# Minibinder design against a Pseudomonas DUF2383 domain-containing protein

Target sequence: MNDKTHTLNELIEITRDGERFYRHALGEVKSPELRQVFEEMAQVKNAVIQALAVKVAAGDEHPAQGGTLSGRLREAYADARAGLASDKDATYIVQLEATEDRILAAYEDALKEADADVQALLGIELPKIRACHARMSALKKSLA

Starting binder sequence: MSKKERQRRALRKFRKKAEDLIKEFIDDGSNDDETKELKDETDKYIDDFDEVIEEEEEEDEDDRDDDDV

This is the structural model for those sequences.
């Protein structure tokens, strides 16, 4: 198993968790403004996934096609929490911000062990991940 | 349906979904370490869920009536 491919596919999977979670939450939240934010976030995640997938394919390997089971579990948890909450939209914001924390941590960890090739790729993609995280962190802070 | 009944129903739905995910993971050939990790994460979410239910119960007990004298 190629270590580069393993690292990139782990990032694809956790990023796909994020994309799927945003698209799921899109169908659950009521605020039109929030729906737009979530759609934009899903689009950024998809673009990052495609960039990583191109790199995996360039190495004659198969890019990951799914997310993680932990991500599916988190979606189910968010839905259950929203069912109890008076503010359903706020619940999804909180859970998606937590997902962004997890995604960012995975990218930063990957960068620590990355070879020069992966470092160059993440130099392009990590700013996008940081921007997503910052936007959702600000949105969560605005709930106060 | 009572608020307590809704809360218990929501927890039951989450528990069933988590169990289904774990079974699917095992059926896909996961190893024991990965299965244990998923179960531990599920237990953590159940604890968080119970804490939320307890907080909602406390808020209801402290709620003021709309009809103040």
């Amino acid at each position: 198993m190629n270590d580069k491919t393993h690292t990139l596919n782990e990032l694809i999977e956790i990023t796909r968790d994020g994309e799927r979670f945003y698209r799921h939450a899109l169908g659950e939240v009521k605020s039109p403004e929030l729906r737009q934010v979530f759609e934009e976030m899903a689009q950024v995640k998809n673009a990052v996934i495609q960039a990583l997938a191109v790199k995996v394919a360039a190495g004659d390997e198969h890019p990951a096609q799914g997310g993680t089971l932990s991500g599916r579990l988190r979606e189910a948890y968010a839905d259950a929490r929203a069912g109890l909450a008076s503010d359903k939209d706020a619940t999804y914001i909180v859970q998606l911000e937590a997902t962004e924390d997890r995604i960012l941590a995975a990218y930063e960890d990957a960068l620590k062990e990355a070879d020069a090739d992966v470092q160059a790729l993440l130099g392009i993609e990590l700013p996008k991940i940081r921007a997503c995280h910052a936007r959702m962190s600000a949105l969560k802070k605005s709930l106060a | 349906m009572s608020k307590k009944e809704r809360q218990r129903r929501a927890l039951r739905k989450f528990r069933k979904k988590a169990e289904d995910l774990i079974k699917e993971f095992i059926d896909d050939g996961s190893n024991d370490d990965e299965t244990k990790e998923l179960k531990d994460e599920t237990d953590k979410y159940i604890d968080d869920f119970d804490e939320v239910i307890e907080e909602e119960e406390e808020e209801d007990e402290d709620d003021r009536d709309d009809d103040d004298v």

All structures here are computed models of target and binder, and all binding outcomes are predictions drawn from them, not measurements.

## Around target Y77 and L84

Y45→F, when placed in the starting design, leaves predicted binding about where it was. On binder helix 2, Y45 lies against target L73 and Y77 and hydrogen bonds to target R74. Phenylalanine gives up that bond, but its ring still rests on all three residues, which suggests that the hydroxyl is dispensable. The starting design remains the current lead.

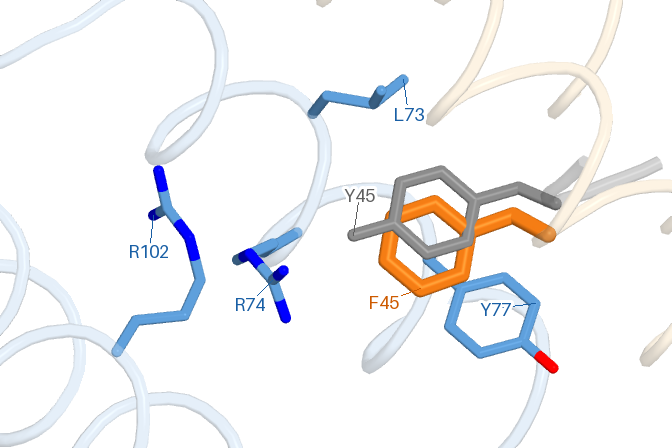
Y45→F beside target L73, R74, Y77 and R102, with the old side chain in gray, the new one in orange and target residues in blue. In every panel, a dashed line is a polar contact in that particular model; the discussion ignores those that don't recur across predictions.

The predicted effect of F49→N on binding, judged against the current lead, is a reduction. F49, a turn further along helix 2, covers target Y77, A80 and L84. The mutant has no reliable modeled placement, so its contacts cannot be read. A small polar amide is probably a poor cover for this largely nonpolar patch, and F49 is kept.

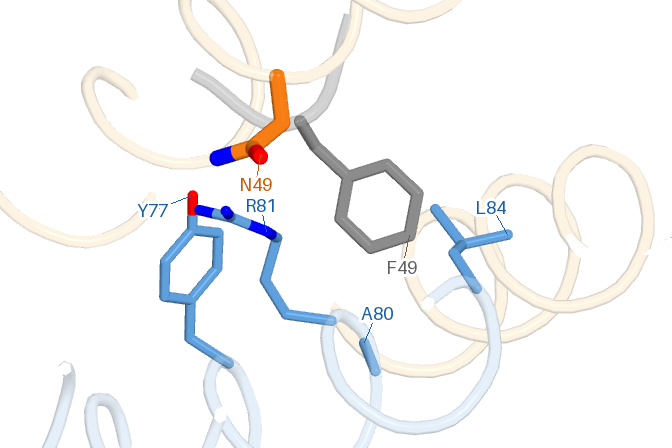
F49→N laid onto the earlier design's pose, with target Y77, A80, R81 and L84.

For Q7→H, the computed binding verdict is neutral. Q7, early in binder helix 1, leans on target L84, whereas histidine only grazes it. Elsewhere, binder F49 picks up a contact with target R81. Either the two changes offset each other or position 7 contributes little, and the substitution is not adopted.

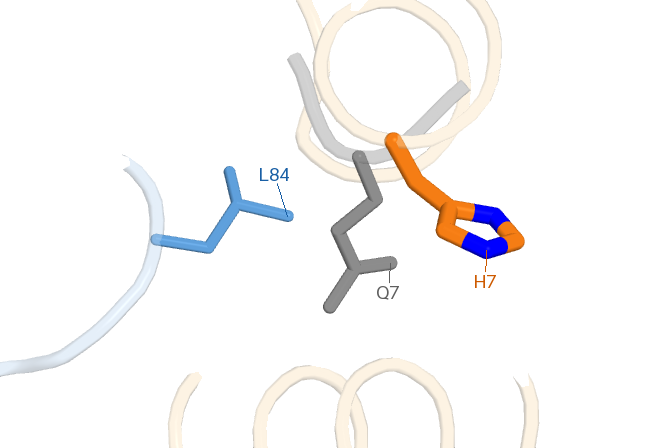
Q7→H with target L84.

## Across from target S70 to G83

Checked by modeling, F14→V/E24→Y looks like a downgrade in binding. Both positions are on binder helix 1, where F14 spans target L73, A76 and Y77, and E24 forms a salt bridge with target R72. The mutant cannot be positioned with confidence. Valine offers much less nonpolar surface and tyrosine removes the negative charge, so either could be responsible. Neither is carried forward.

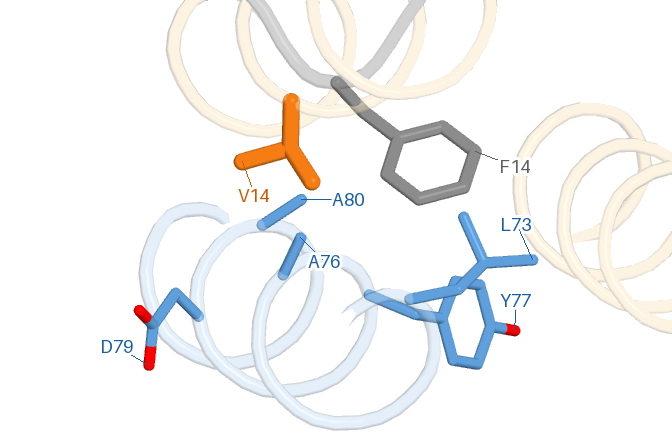
F14→V laid onto the earlier design's pose, with target L73, A76, Y77, D79 and A80.

With E41→D/D48→Y present, the binder's hold on the target is predicted to loosen. On helix 2 of the current lead, E41 hydrogen bonds to target S70 and lies against L73, while D48 only brushes target Y77. No dependable binding geometry emerges for the mutant. Aspartate, one carbon shorter than glutamate, may fall short of S70, or the new tyrosine may crowd Y77. The pair does not separate these possibilities, and both substitutions are dropped.

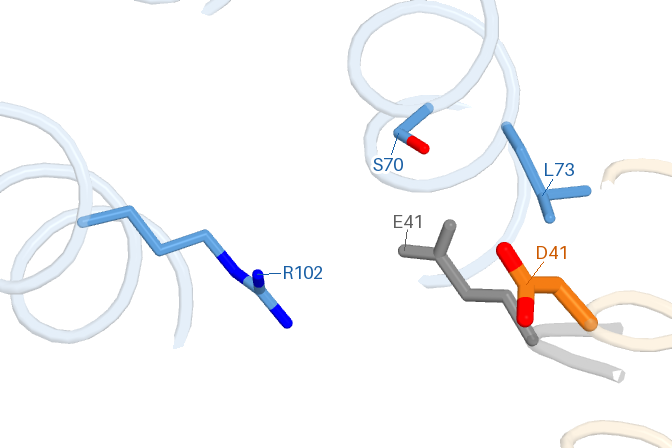
E41→D with target S70, L73 and R102.

R6→Y, when placed in the current lead, leaves expected binding roughly unchanged. R6 is near the start of binder helix 1 and hardly reaches target L84. The tyrosine instead settles against target G83, where the lack of a side chain leaves the backbone accessible. A contact this far out on the rim appears to add little, and R6 stays.

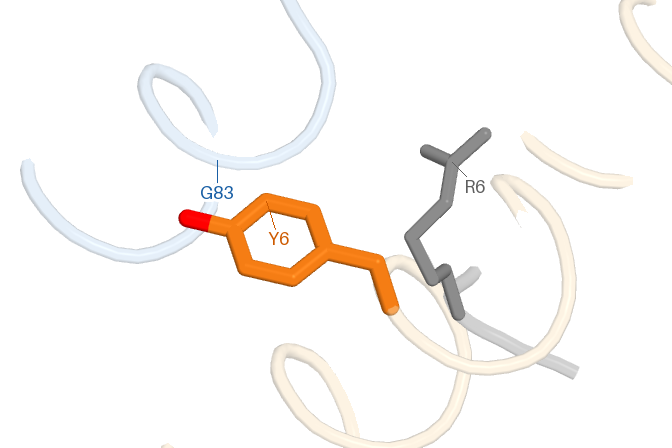
R6→Y with target G83.

## Over target L73

Judged against the current lead, the modeled effect of L21→F is weaker binding. L21 on binder helix 1 fits against target R72 and L73. With phenylalanine there, the model finds no convincing arrangement of the two proteins. The substitution preserves nonpolar character, so the likelier problem is that a larger, rigid ring does not fit the space. Leucine is retained.

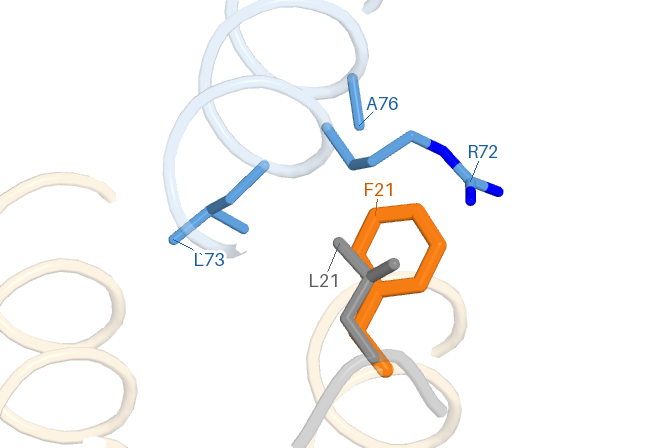
L21→F with target R72, L73 and A76.

For Y45→I, the predicted binding verdict is unfavorable. The tyrosine on binder helix 2 touches target L73, R74 and Y77, while the isoleucine mutant's position on the target is uncertain. Since phenylalanine is tolerated here, losing the hydroxyl is unlikely to be the cause. The site seems to need the reach and flat face of an aromatic ring, which a short, branched side chain lacks. The current lead keeps Y45.

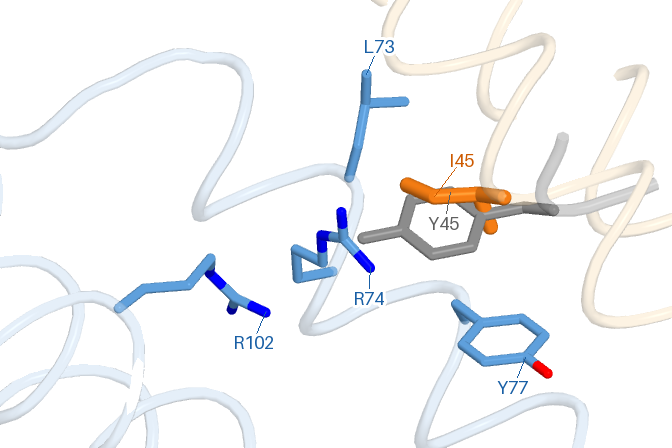
Y45→I with target L73, R74, Y77 and R102.

## From target L84 back to A76

In the models, I53→A looks like a wash for binding. Position 53 is far along binder helix 2, and neither isoleucine nor alanine makes a consistent contact with the target. Trimming the side chain therefore seems to remove little from the interface, and the current lead is unchanged.

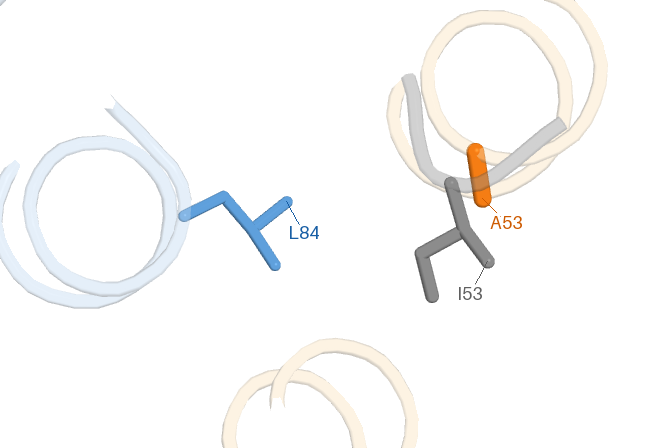
I53→A with target L84.

Provided A10→I is present, the binder's hold on the target is expected to tighten. A10 on binder helix 1 touches only target L84. Isoleucine keeps that contact and extends to A80 and G83, while binder F49 gains a contact with target R81. Alanine and glycine leave a shallow depression on the target helix, and the larger nonpolar side chain plausibly fills it. This mutant becomes the current lead.

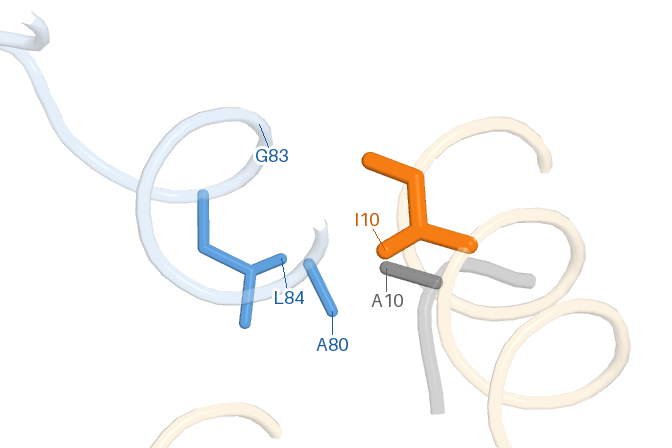
A10→I with target A80, G83 and L84.

F14→Y, when placed in the current lead, shifts predicted binding sharply for the worse. In this background, F14 on binder helix 1 is nestled among target L73, A76, Y77 and A80. The mutant yields no trustworthy model of the complex, although the only addition is a hydroxyl. That group may collide with its neighbors or be buried without a hydrogen-bonding partner. The contrast with position 45, which accepts either ring, shows that tyrosine and phenylalanine are interchangeable only in some surroundings. F14 stays.

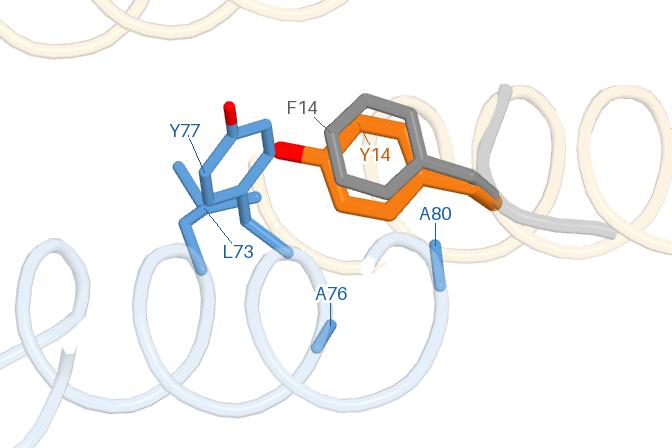
F14→Y with target L73, A76, Y77 and A80.

## Around target L69 and R72

The computed effect of L38→V on binding, relative to the current lead, is about neutral. L38 sits early in binder helix 2 and, in this design, contacts target L73. Valine contacts L69 instead, and binder L21 also comes to touch L69. Nonpolar packing seems to be redistributed between neighboring target leucines without much net change. The substitution is not taken up.

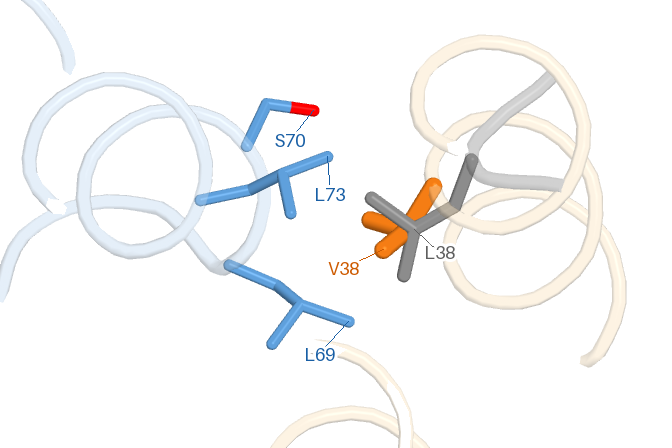
L38→V with target L69, S70 and L73.

For L21→A, the modeled binding verdict is unfavorable. Leucine on binder helix 1 presses against target R72 and L73, whereas alanine loses L73 and only skims L69 and R72. A new contact between binder L38 and target S70 apparently does not compensate. With both phenylalanine and alanine faring worse, position 21 seems to call for a nonpolar side chain of intermediate size. L21 remains.

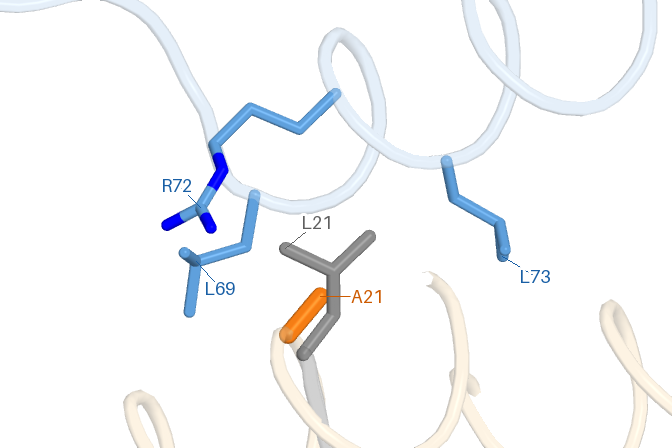
L21→A with target L69, R72 and L73.

## Along binder helix 2

Checked computationally, T42→A/F49→L looks like a large upgrade in binding. T42 makes only glancing contact with target L73, while alanine sits snugly against it. L49 keeps the phenylalanine's contacts with target Y77, A80 and R81 but gives up L84, which binder V52 now reaches. Binder Y45 also gains packing against target R74.

Two smaller nonpolar side chains may let helix 2 seat more closely, and alanine also favors a helix more than threonine does. Neither substitution is tested alone, so the gain belongs to the pair. Read alongside F49→N, the result suggests that position 49 needs nonpolar character but not a ring. Both substitutions enter the current lead.

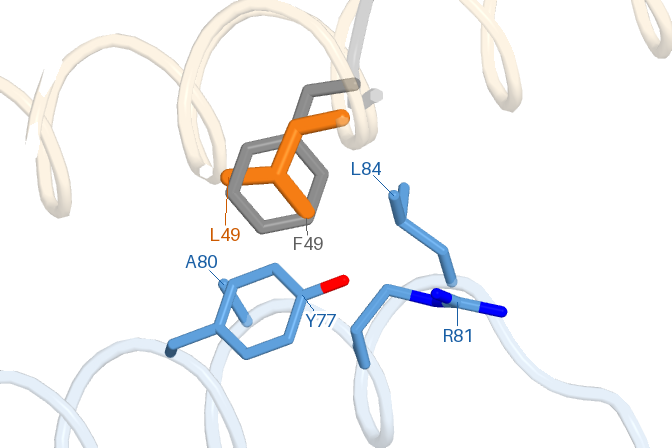
F49→L with target Y77, A80, R81 and L84.

## Binder helix 1 at target L69

With F25→K present, the binder's grip on the target is predicted to tighten. F25, late in helix 1, rests on target L69, and lysine does too, presumably through the hydrocarbon part of its side chain. Binder E24 also gains a contact with L69, while binder K17 comes close to the like-charged target R72, which would normally be a cost. These contacts do not clearly explain the gain, though a flexible chain may suit this edge better than a rigid ring. K25 joins the current lead.

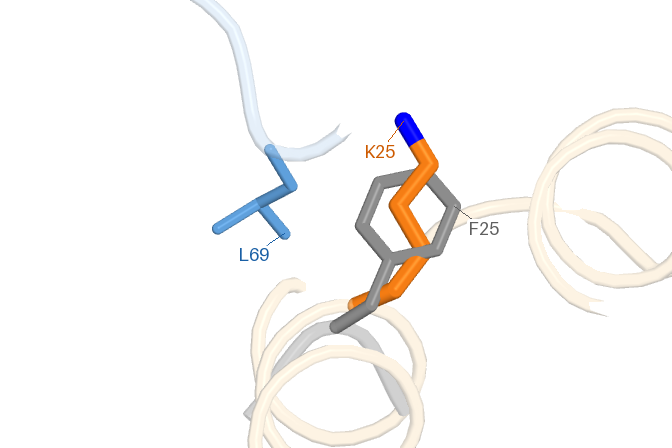
F25→K with target L69.

K25→M, when placed in the current lead, leaves predicted binding about level. Methionine lies against target L69 just as lysine does, and binder L38 adds a contact with target L73. Because an uncharged chain does about as well, the advantage of lysine over phenylalanine probably comes from shape or flexibility more than from charge. K25 is kept.

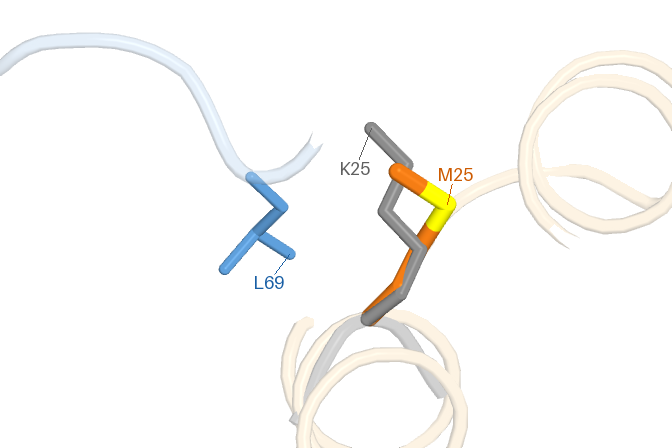
K25→M with target L69.

## The resulting complex

The best design overall carries A10→I/F25→K/T42→A/F49→L. It is predicted to bind far better than the starting design, and its interface is modeled with confidence.

Final binder sequence: MSKKERQRRILRKFRKKAEDLIKEKIDDGSNDDETKELKDEADKYIDDLDEVIEEEEEEDEDDRDDDDV

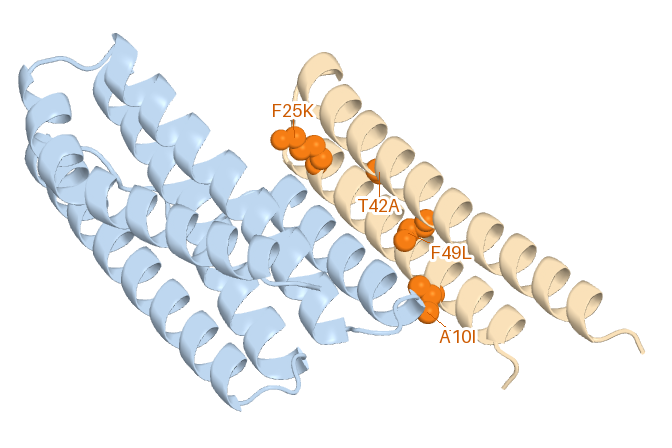
The whole final complex, with the target in pale blue, the binder in pale orange and the side chains that differ from the start as orange spheres.

## What this target wants from a binder

The predictions favor two binder helices covering the largely nonpolar helical face that runs from target L69 through L73, A76, Y77 and A80 to L84. On helix 1, they favor isoleucine at position 10 over target A80, G83 and L84, phenylalanine at 14 against L73, A76 and Y77, and leucine at 21 against R72 and L73. At position 25, a long, flexible side chain such as lysine or methionine suits target L69.

On helix 2, the models favor an aromatic ring at position 45 across target L73, R74 and Y77, together with the pairing of alanine at 42 and leucine at 49. Binder E41 supplies polar contacts in the final model, a hydrogen bond to target S70 and a salt bridge to R74, though its contribution is never isolated. Binder positions 6, 7, 38 and 53 each tolerate the one alternative tried.

The predictions argue most strongly against tyrosine at binder position 14. They also disfavor phenylalanine or alanine at 21, isoleucine at 45, asparagine at 49, and the pairs F14→V/E24→Y and E41→D/D48→Y. Overall, they favor nonpolar side chains matched closely to the available space over added bulk for its own sake.